# Minibinder design against a halobacterial HTH domain-containing protein

The target is an HTH domain-containing protein from Halobacteria.

Target sequence: MKNPTHEQVLDFVREHSRPFVTTSDVLEKFSTVSRRTINKRLNDLHDRGELQKREIGAQSVVWYTESQH

Starting binder sequence: MLKFSKESARILRRYFKAIRMVRNGADEKEIRKELKKIKKESKKDADKLVKEMHDNGFSLEQILAFGEVLQIVVAEGQDEEFIKRFQ

Computed backbone of the complex, before any changes:
């Protein structure tokens, strides 16, 4: 499977049933893609201002858009 | 209301233990040791806990305030009841 584009990842977050996704949600959606690539896409989108990134507890990160709330 | 999985309940118990240690004035080294244990043991299951919190009715805003919510639960003496409610 090809690596997802930033827009494909962003669309996944926007269309998700919860108002956020976890990194594991994205990895499950794009299950043949490395964690490094998925993290790069998510962090790129955050750096662009298109996603919010928040650490929850010791080991979870949630990703969401402003429009989901 | 849905129940937390066994994995999520275990993580919650660890957080409550750490919060009680802080409140009881435990040595800082012992608290850091417990926090490292939480980090190691939650590595695979932390995302599951967060998703289960939302599925059990916690808003995104409450989840973003995760540490404060748990500290309040412990301060009110409700940590055992919180776990029992969701197991």
């Amino acid at each position: 499977m090809k690596n997802p584009t930033h827009e494909q990842v962003l669309d996944f977050v926007r269309e998700h049933s919860r108002p956020f996704v976890t990194t594991s949600d994205v990895l499950e959606k794009f299950s043949t893609v490395s964690r490094r690539t998925i993290n790069k896409r998510l962090n790129d989108l955050h750096d662009r201002g298109e996603l919010q990134k928040r650490e929850i507890g010791a080991q979870s990160v949630v990703w969401y858009t402003e429009s989901q709330h | 209301m849905l129940k937390f999985s066994k994995e999520s309940a275990r993580i919650l118990r660890r957080y409550f233990k750490a919060i009680r240690m802080v409140r009881n004035g435990a040595d800082e080294k012992e608290i850091r040791k417990e926090l490292k244990k939480i980090k190691k043991e939650s590595k695979k299951d932390a995302d599951k806990l967060v998703k289960e919190m939302h599925d059990n009715g916690f808003s995104l805003e409450q989840i973003l305030a995760f540490g404060e919510v748990l500290q309040i639960v412990v301060a009110e003496g409700q940590d055992e009841e919180f776990i029992k409610r969701f197991q």

All structures and binding outcomes here are predictions from a modeled interface, not measurements.

## 1. H54I

H54I is predicted to impair binding severely relative to the starting binder, which serves as the template, the best design so far. In binder helix 3, H54 rests against the target loop residues R18, P19 and F20. With isoleucine, the model cannot place the binder reliably. A branched aliphatic group may be a poor substitute for the flat, polar ring. The template stays.

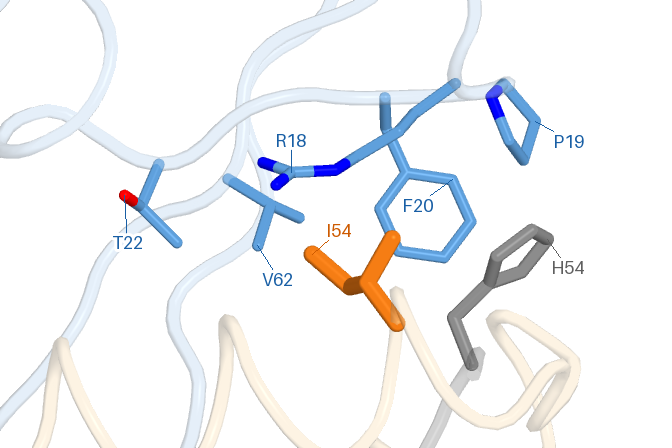
H54I near target R18, P19 and F20, with the old side chain gray, the new one orange and target residues blue. Dashes in these pictures mark polar contacts in a single prediction; a bond that most other predictions lack is treated as absent in the text.

## 2. D47Y

D47Y is computed to be strongly unfavorable. Binder D47, early in helix 3, touches target T22 and S24 and hydrogen-bonds to S24 and S60. A short carboxylate suits this cluster of hydroxyls, whereas tyrosine is bulky and uncharged. The design has no dependable bound arrangement, so lost hydrogen bonding is only an inferred cause. The change is dropped.

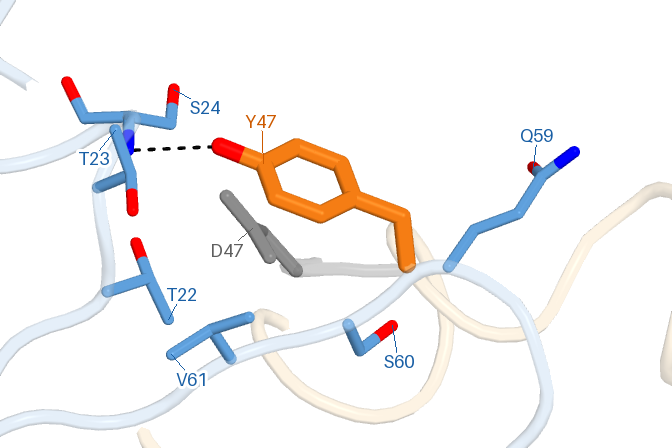
D47Y with target T22, S24, S60 and their neighbors.

## 3. H54E

With H54E, predicted binding is greatly reduced, and the template stands. Glutamate might seem a natural partner for target R18, but the model finds no convincing complex. Both a hydrophobic and an acidic replacement now fare badly, suggesting that the histidine ring's fit against target R18, P19 and F20 is what matters.

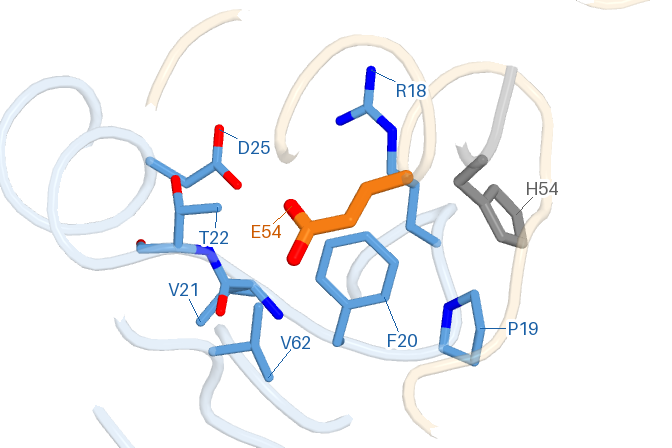
H54E, laid onto the template's pose, near target R18, P19 and F20.

## 4. K51I

K51I is predicted to improve binding and becomes the template. In binder helix 3, K51 lies against target R18, T22 and D25, with a hydrogen bond to S24 and a salt bridge to D25. Isoleucine gives up those polar bonds but keeps contact with R18 and T22.

The binder also shifts. The backbone of binder K43 now hydrogen-bonds to target Q59, and the backbones of A46 and D47 bond to target S60. Binder Y15 loses its bond to the backbone of target A58, while binder K39 and A46 no longer rest on Q59. The gain may come from this reseating, from removing a positive charge beside target R18, or both.

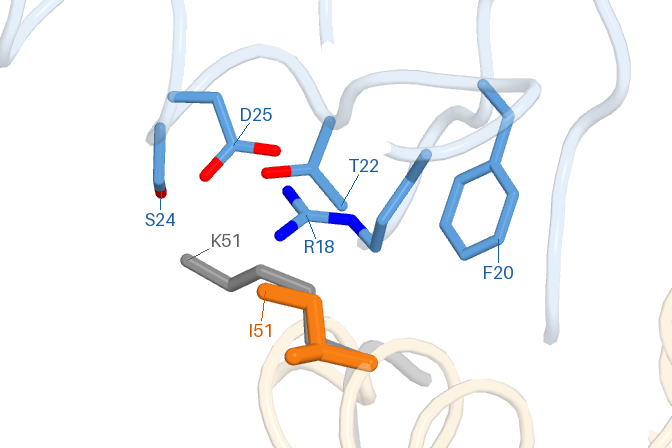
K51I among target R18, T22, S24 and D25.

## 5. E68S

E68S leaves predicted binding essentially unchanged, so the template keeps glutamate. E68, in binder helix 4, has no consistent target partner, whereas serine hydrogen-bonds to target R54. Elsewhere, binder Y15 contacts target G57 and bonds to the A58 backbone, and binder K39 touches A58. However, the backbone bonds from binder K43, A46 and D47 to target Q59 and S60 disappear. These gains and losses may cancel.

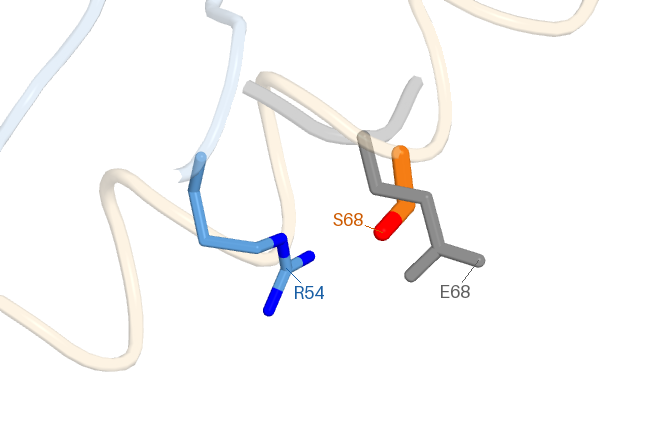
E68S beside target R54.

## 6. V50F

By the model, V50F is less likely to bind, and it is set aside. V50, in binder helix 3, sits against the hydrophobic target residues F20 and I56. Phenylalanine keeps both and also reaches target V62, but the backbone of binder K43 loses its bond to target Q59. The larger ring may disturb the neighboring loop's fit enough to outweigh the extra contact.

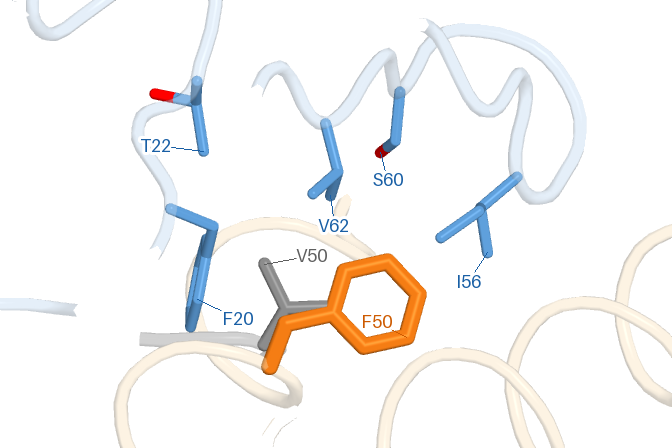
V50F with target F20, I56 and V62.

## 7. D47K

D47K is predicted to impair binding sharply. Lysine touches target T22 and S24 and keeps the backbone bond to S60, but aspartate's side-chain hydrogen bonds to S24 and S60 are gone. Binder I51 also loses target T22, and binder I63 loses target F20. A long, positive side chain cannot accept hydrogen bonds as the carboxylate does, and it appears to loosen the surrounding packing too. Aspartate stays.

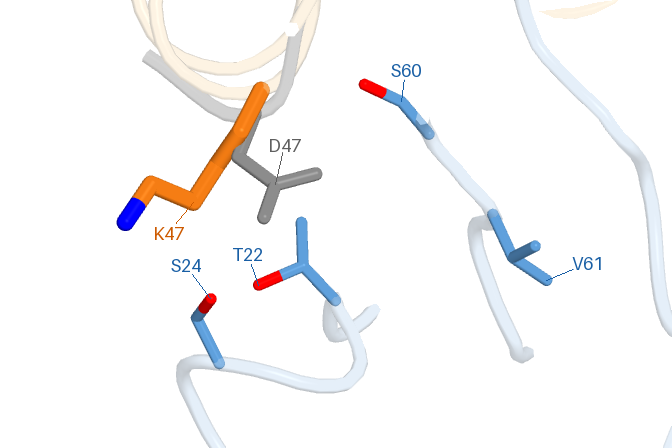
D47K near target T22, S24, S60 and V61.

## 8. Q71N

Q71N is computed to be favorable and joins K51I in the template. In binder helix 4, Q71 hydrogen-bonds to target E55 and to the backbone of G57. Asparagine, shorter by a methylene, bonds to the backbone of both. Its amide seems well spaced for the edge of this target strand and the loop that follows, and a shorter side chain has less flexibility to lose on binding.

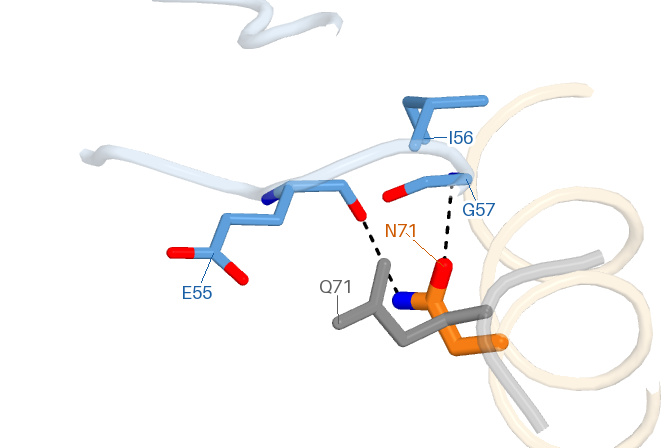
Q71N alongside target E55, I56 and G57.

## 9. D47P

Predicted binding is reduced by D47P, which is not kept. Proline only grazes target S60, giving up the contact with T22 and the hydrogen bonds to S24 and S60. Binder D45, in the preceding loop, also loses contact with target Q59. Proline can suit the start of a helix, but it has neither a polar side chain nor a backbone NH, which probably costs it here.

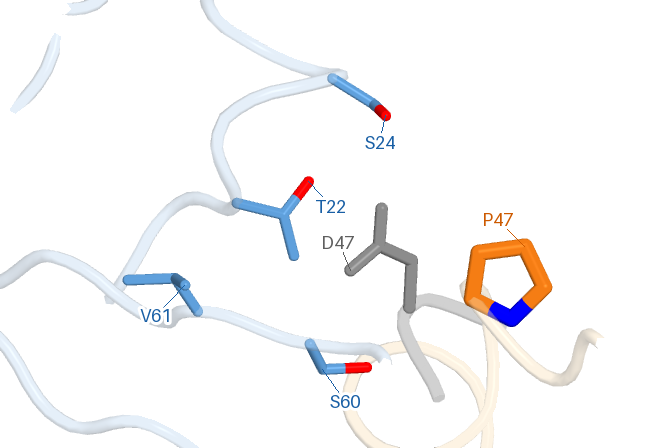
D47P near target T22, S24 and S60.

## 10. N71H

N71H is computed to be unfavorable, and the template retains asparagine. Histidine keeps the hydrogen bond to the backbone of target G57 but merely rests against E55. Binder V74 loses contact with target G57, and the backbone bond from binder K43 to target Q59 also goes. The ring seems less able than a compact amide to bridge the E55 and G57 backbone.

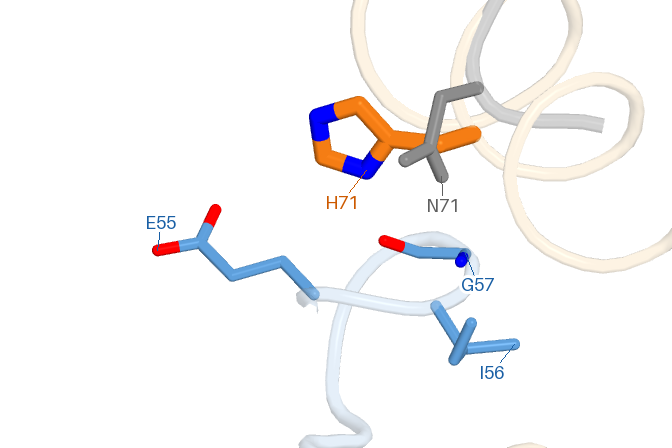
N71H with target E55, I56 and G57.

## 11. E68S

E68S, now on the template containing N71, again leaves predicted binding about the same and is not adopted. Serine forms the hydrogen bond to target R54 that glutamate lacks, this time with no accompanying changes elsewhere. The bond itself therefore seems to add little, perhaps because it has to compete with water.

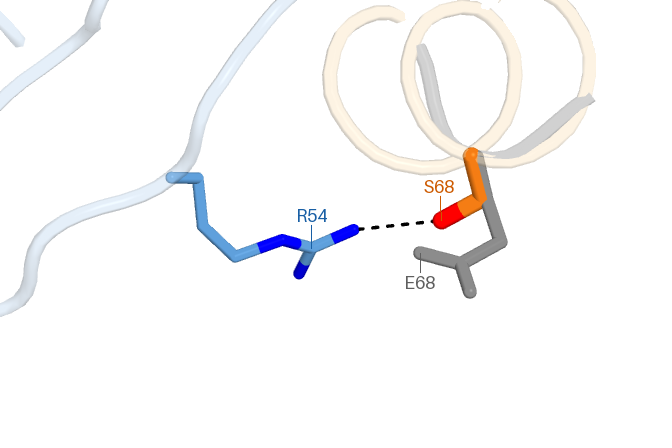
E68S next to target R54.

## 12. A65D

A65D has no appreciable effect on predicted binding. Although position 65 shares binder helix 4 with several interface residues, neither alanine nor aspartate engages the target consistently. The added charge apparently finds no target partner to attract or repel, and alanine remains in the template.

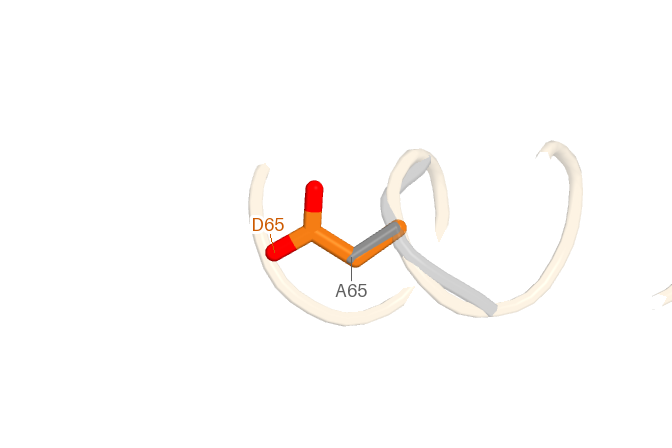
A65D, with no target residue close enough to be drawn.

## 13. R23K

With R23K, the design is about as likely to bind, by the model. The change keeps a positive charge in binder helix 1, and neither side chain has a lasting contact with the target. A conservative exchange away from the interface would be expected to matter little. The template is unaltered.

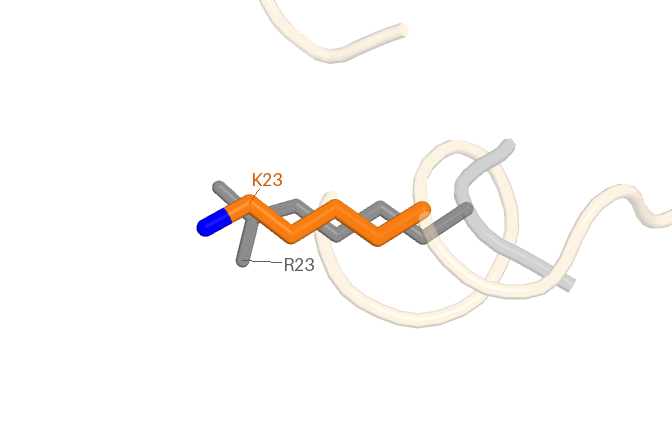
R23K, with no target residue near enough to appear.

## 14. D47Y

D47Y is predicted to impair binding on the current template too, though this time a bound arrangement is obtained. Tyrosine lies against target T22, S60 and V61 and hydrogen-bonds to the V61 backbone, but aspartate's bonds to S24 and S60 are lost. Tyrosine, lysine and proline all fall short, which points to a need for a short acceptor between these target serines. D47 is retained.

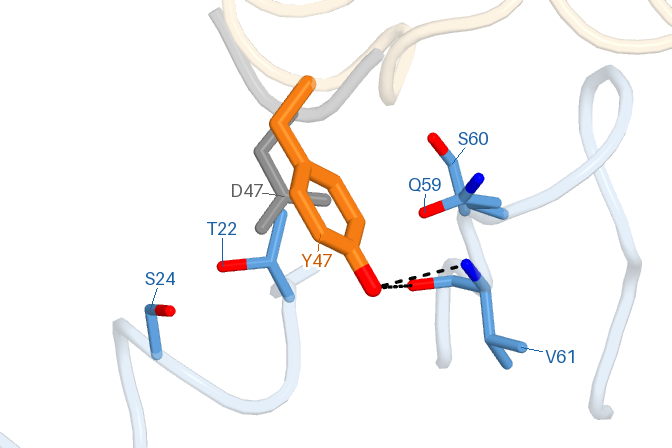
D47Y among target T22, S24, S60 and V61.

## 15. I63K

I63K is computed to be highly unfavorable and is discarded. In binder helix 4, I63 makes a hydrophobic contact with target F20. With lysine, the model no longer settles on a credible complex. Burying a charge at this nonpolar site is a plausible cause, although disruption of the binder's own packing could contribute.

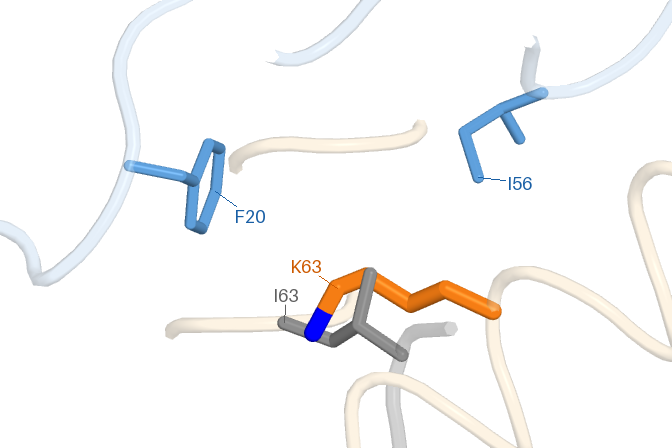
I63K near target F20 and I56.

## 16. K43E

Predicted binding is effectively unchanged by K43E. This binder loop residue hydrogen-bonds to target Q59 through its backbone, and glutamate preserves that bond. Tolerance of a charge reversal suggests that the placement of the main chain matters more here than the side chain. The template keeps lysine.

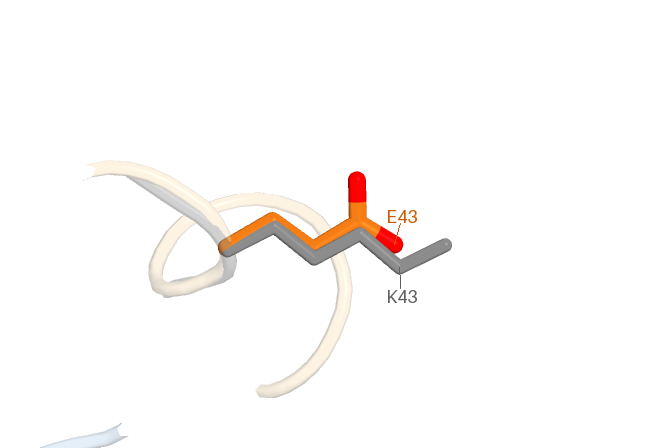
K43E, with no target residue close enough to be shown.

## 17. L60M

L60M makes the design less likely to bind, by the model, and is not carried forward. In binder helix 4, leucine and methionine both contact target P19, F20 and Y64, so the contacts do not explain the difference. Branched leucine may fit this surface more snugly than flexible methionine.

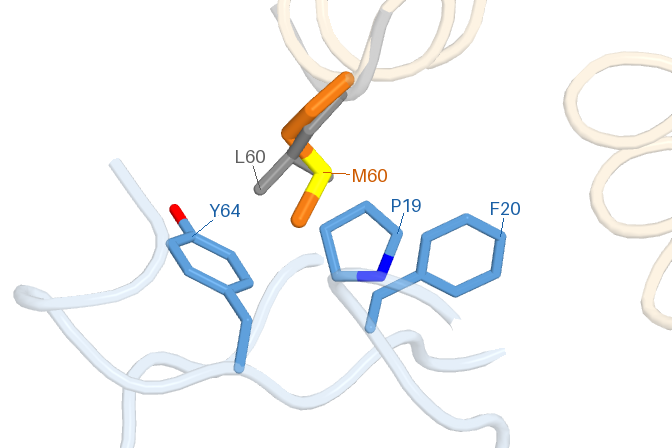
L60M against target P19, F20 and Y64.

## The final design and what the target favors

The best design carries K51I+Q71N. It has a confidently modeled interface and is predicted to bind much better than the starting binder.

Final binder sequence: MLKFSKESARILRRYFKAIRMVRNGADEKEIRKELKKIKKESKKDADKLVIEMHDNGFSLEQILAFGEVLNIVVAEGQDEEFIKRFQ

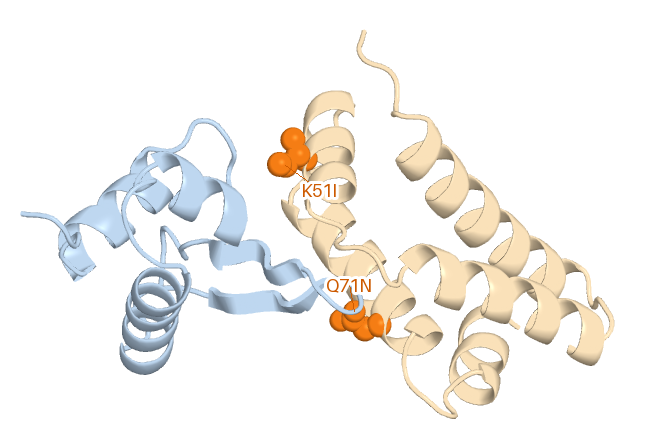
The final complex, with the target pale blue, the binder pale orange and the side chains that differ from the start as orange spheres.

The predictions favor close, mostly nonpolar packing around target F20. Binder V50 meets F20 and I56, I63 meets F20, and L60 spans P19, F20 and Y64. These positions do best with their branched aliphatic residues: avoid aromatic bulk at 50, methionine at 60 and lysine at 63. Binder position 54 favors histidine against target R18, P19 and F20 over isoleucine or glutamate. At 51, isoleucine against target R18 and T22 is preferred to lysine, even at the cost of a salt bridge.

At the polar sites, the model favors short, well-placed side chains. Keep binder D47 for target S24 and S60, avoiding tyrosine, lysine and proline. Keep binder N71 for the backbone of target E55 and G57, where glutamine and histidine do less well. The backbones of binder K43, A46 and D47 also bond to target Q59 and S60. Binder L64 against target R54 and Y64, D45 against Q59, and L70 and V74 against G57 complete the interface, but their preferences are untested.

The changes tried at binder positions 23, 43, 65 and 68 make little predicted difference. Across these designs, the predictions reward preserving the fit around target F20 and the hydrogen bonds at positions 47 and 71, while an extra contact alone does not ensure a gain.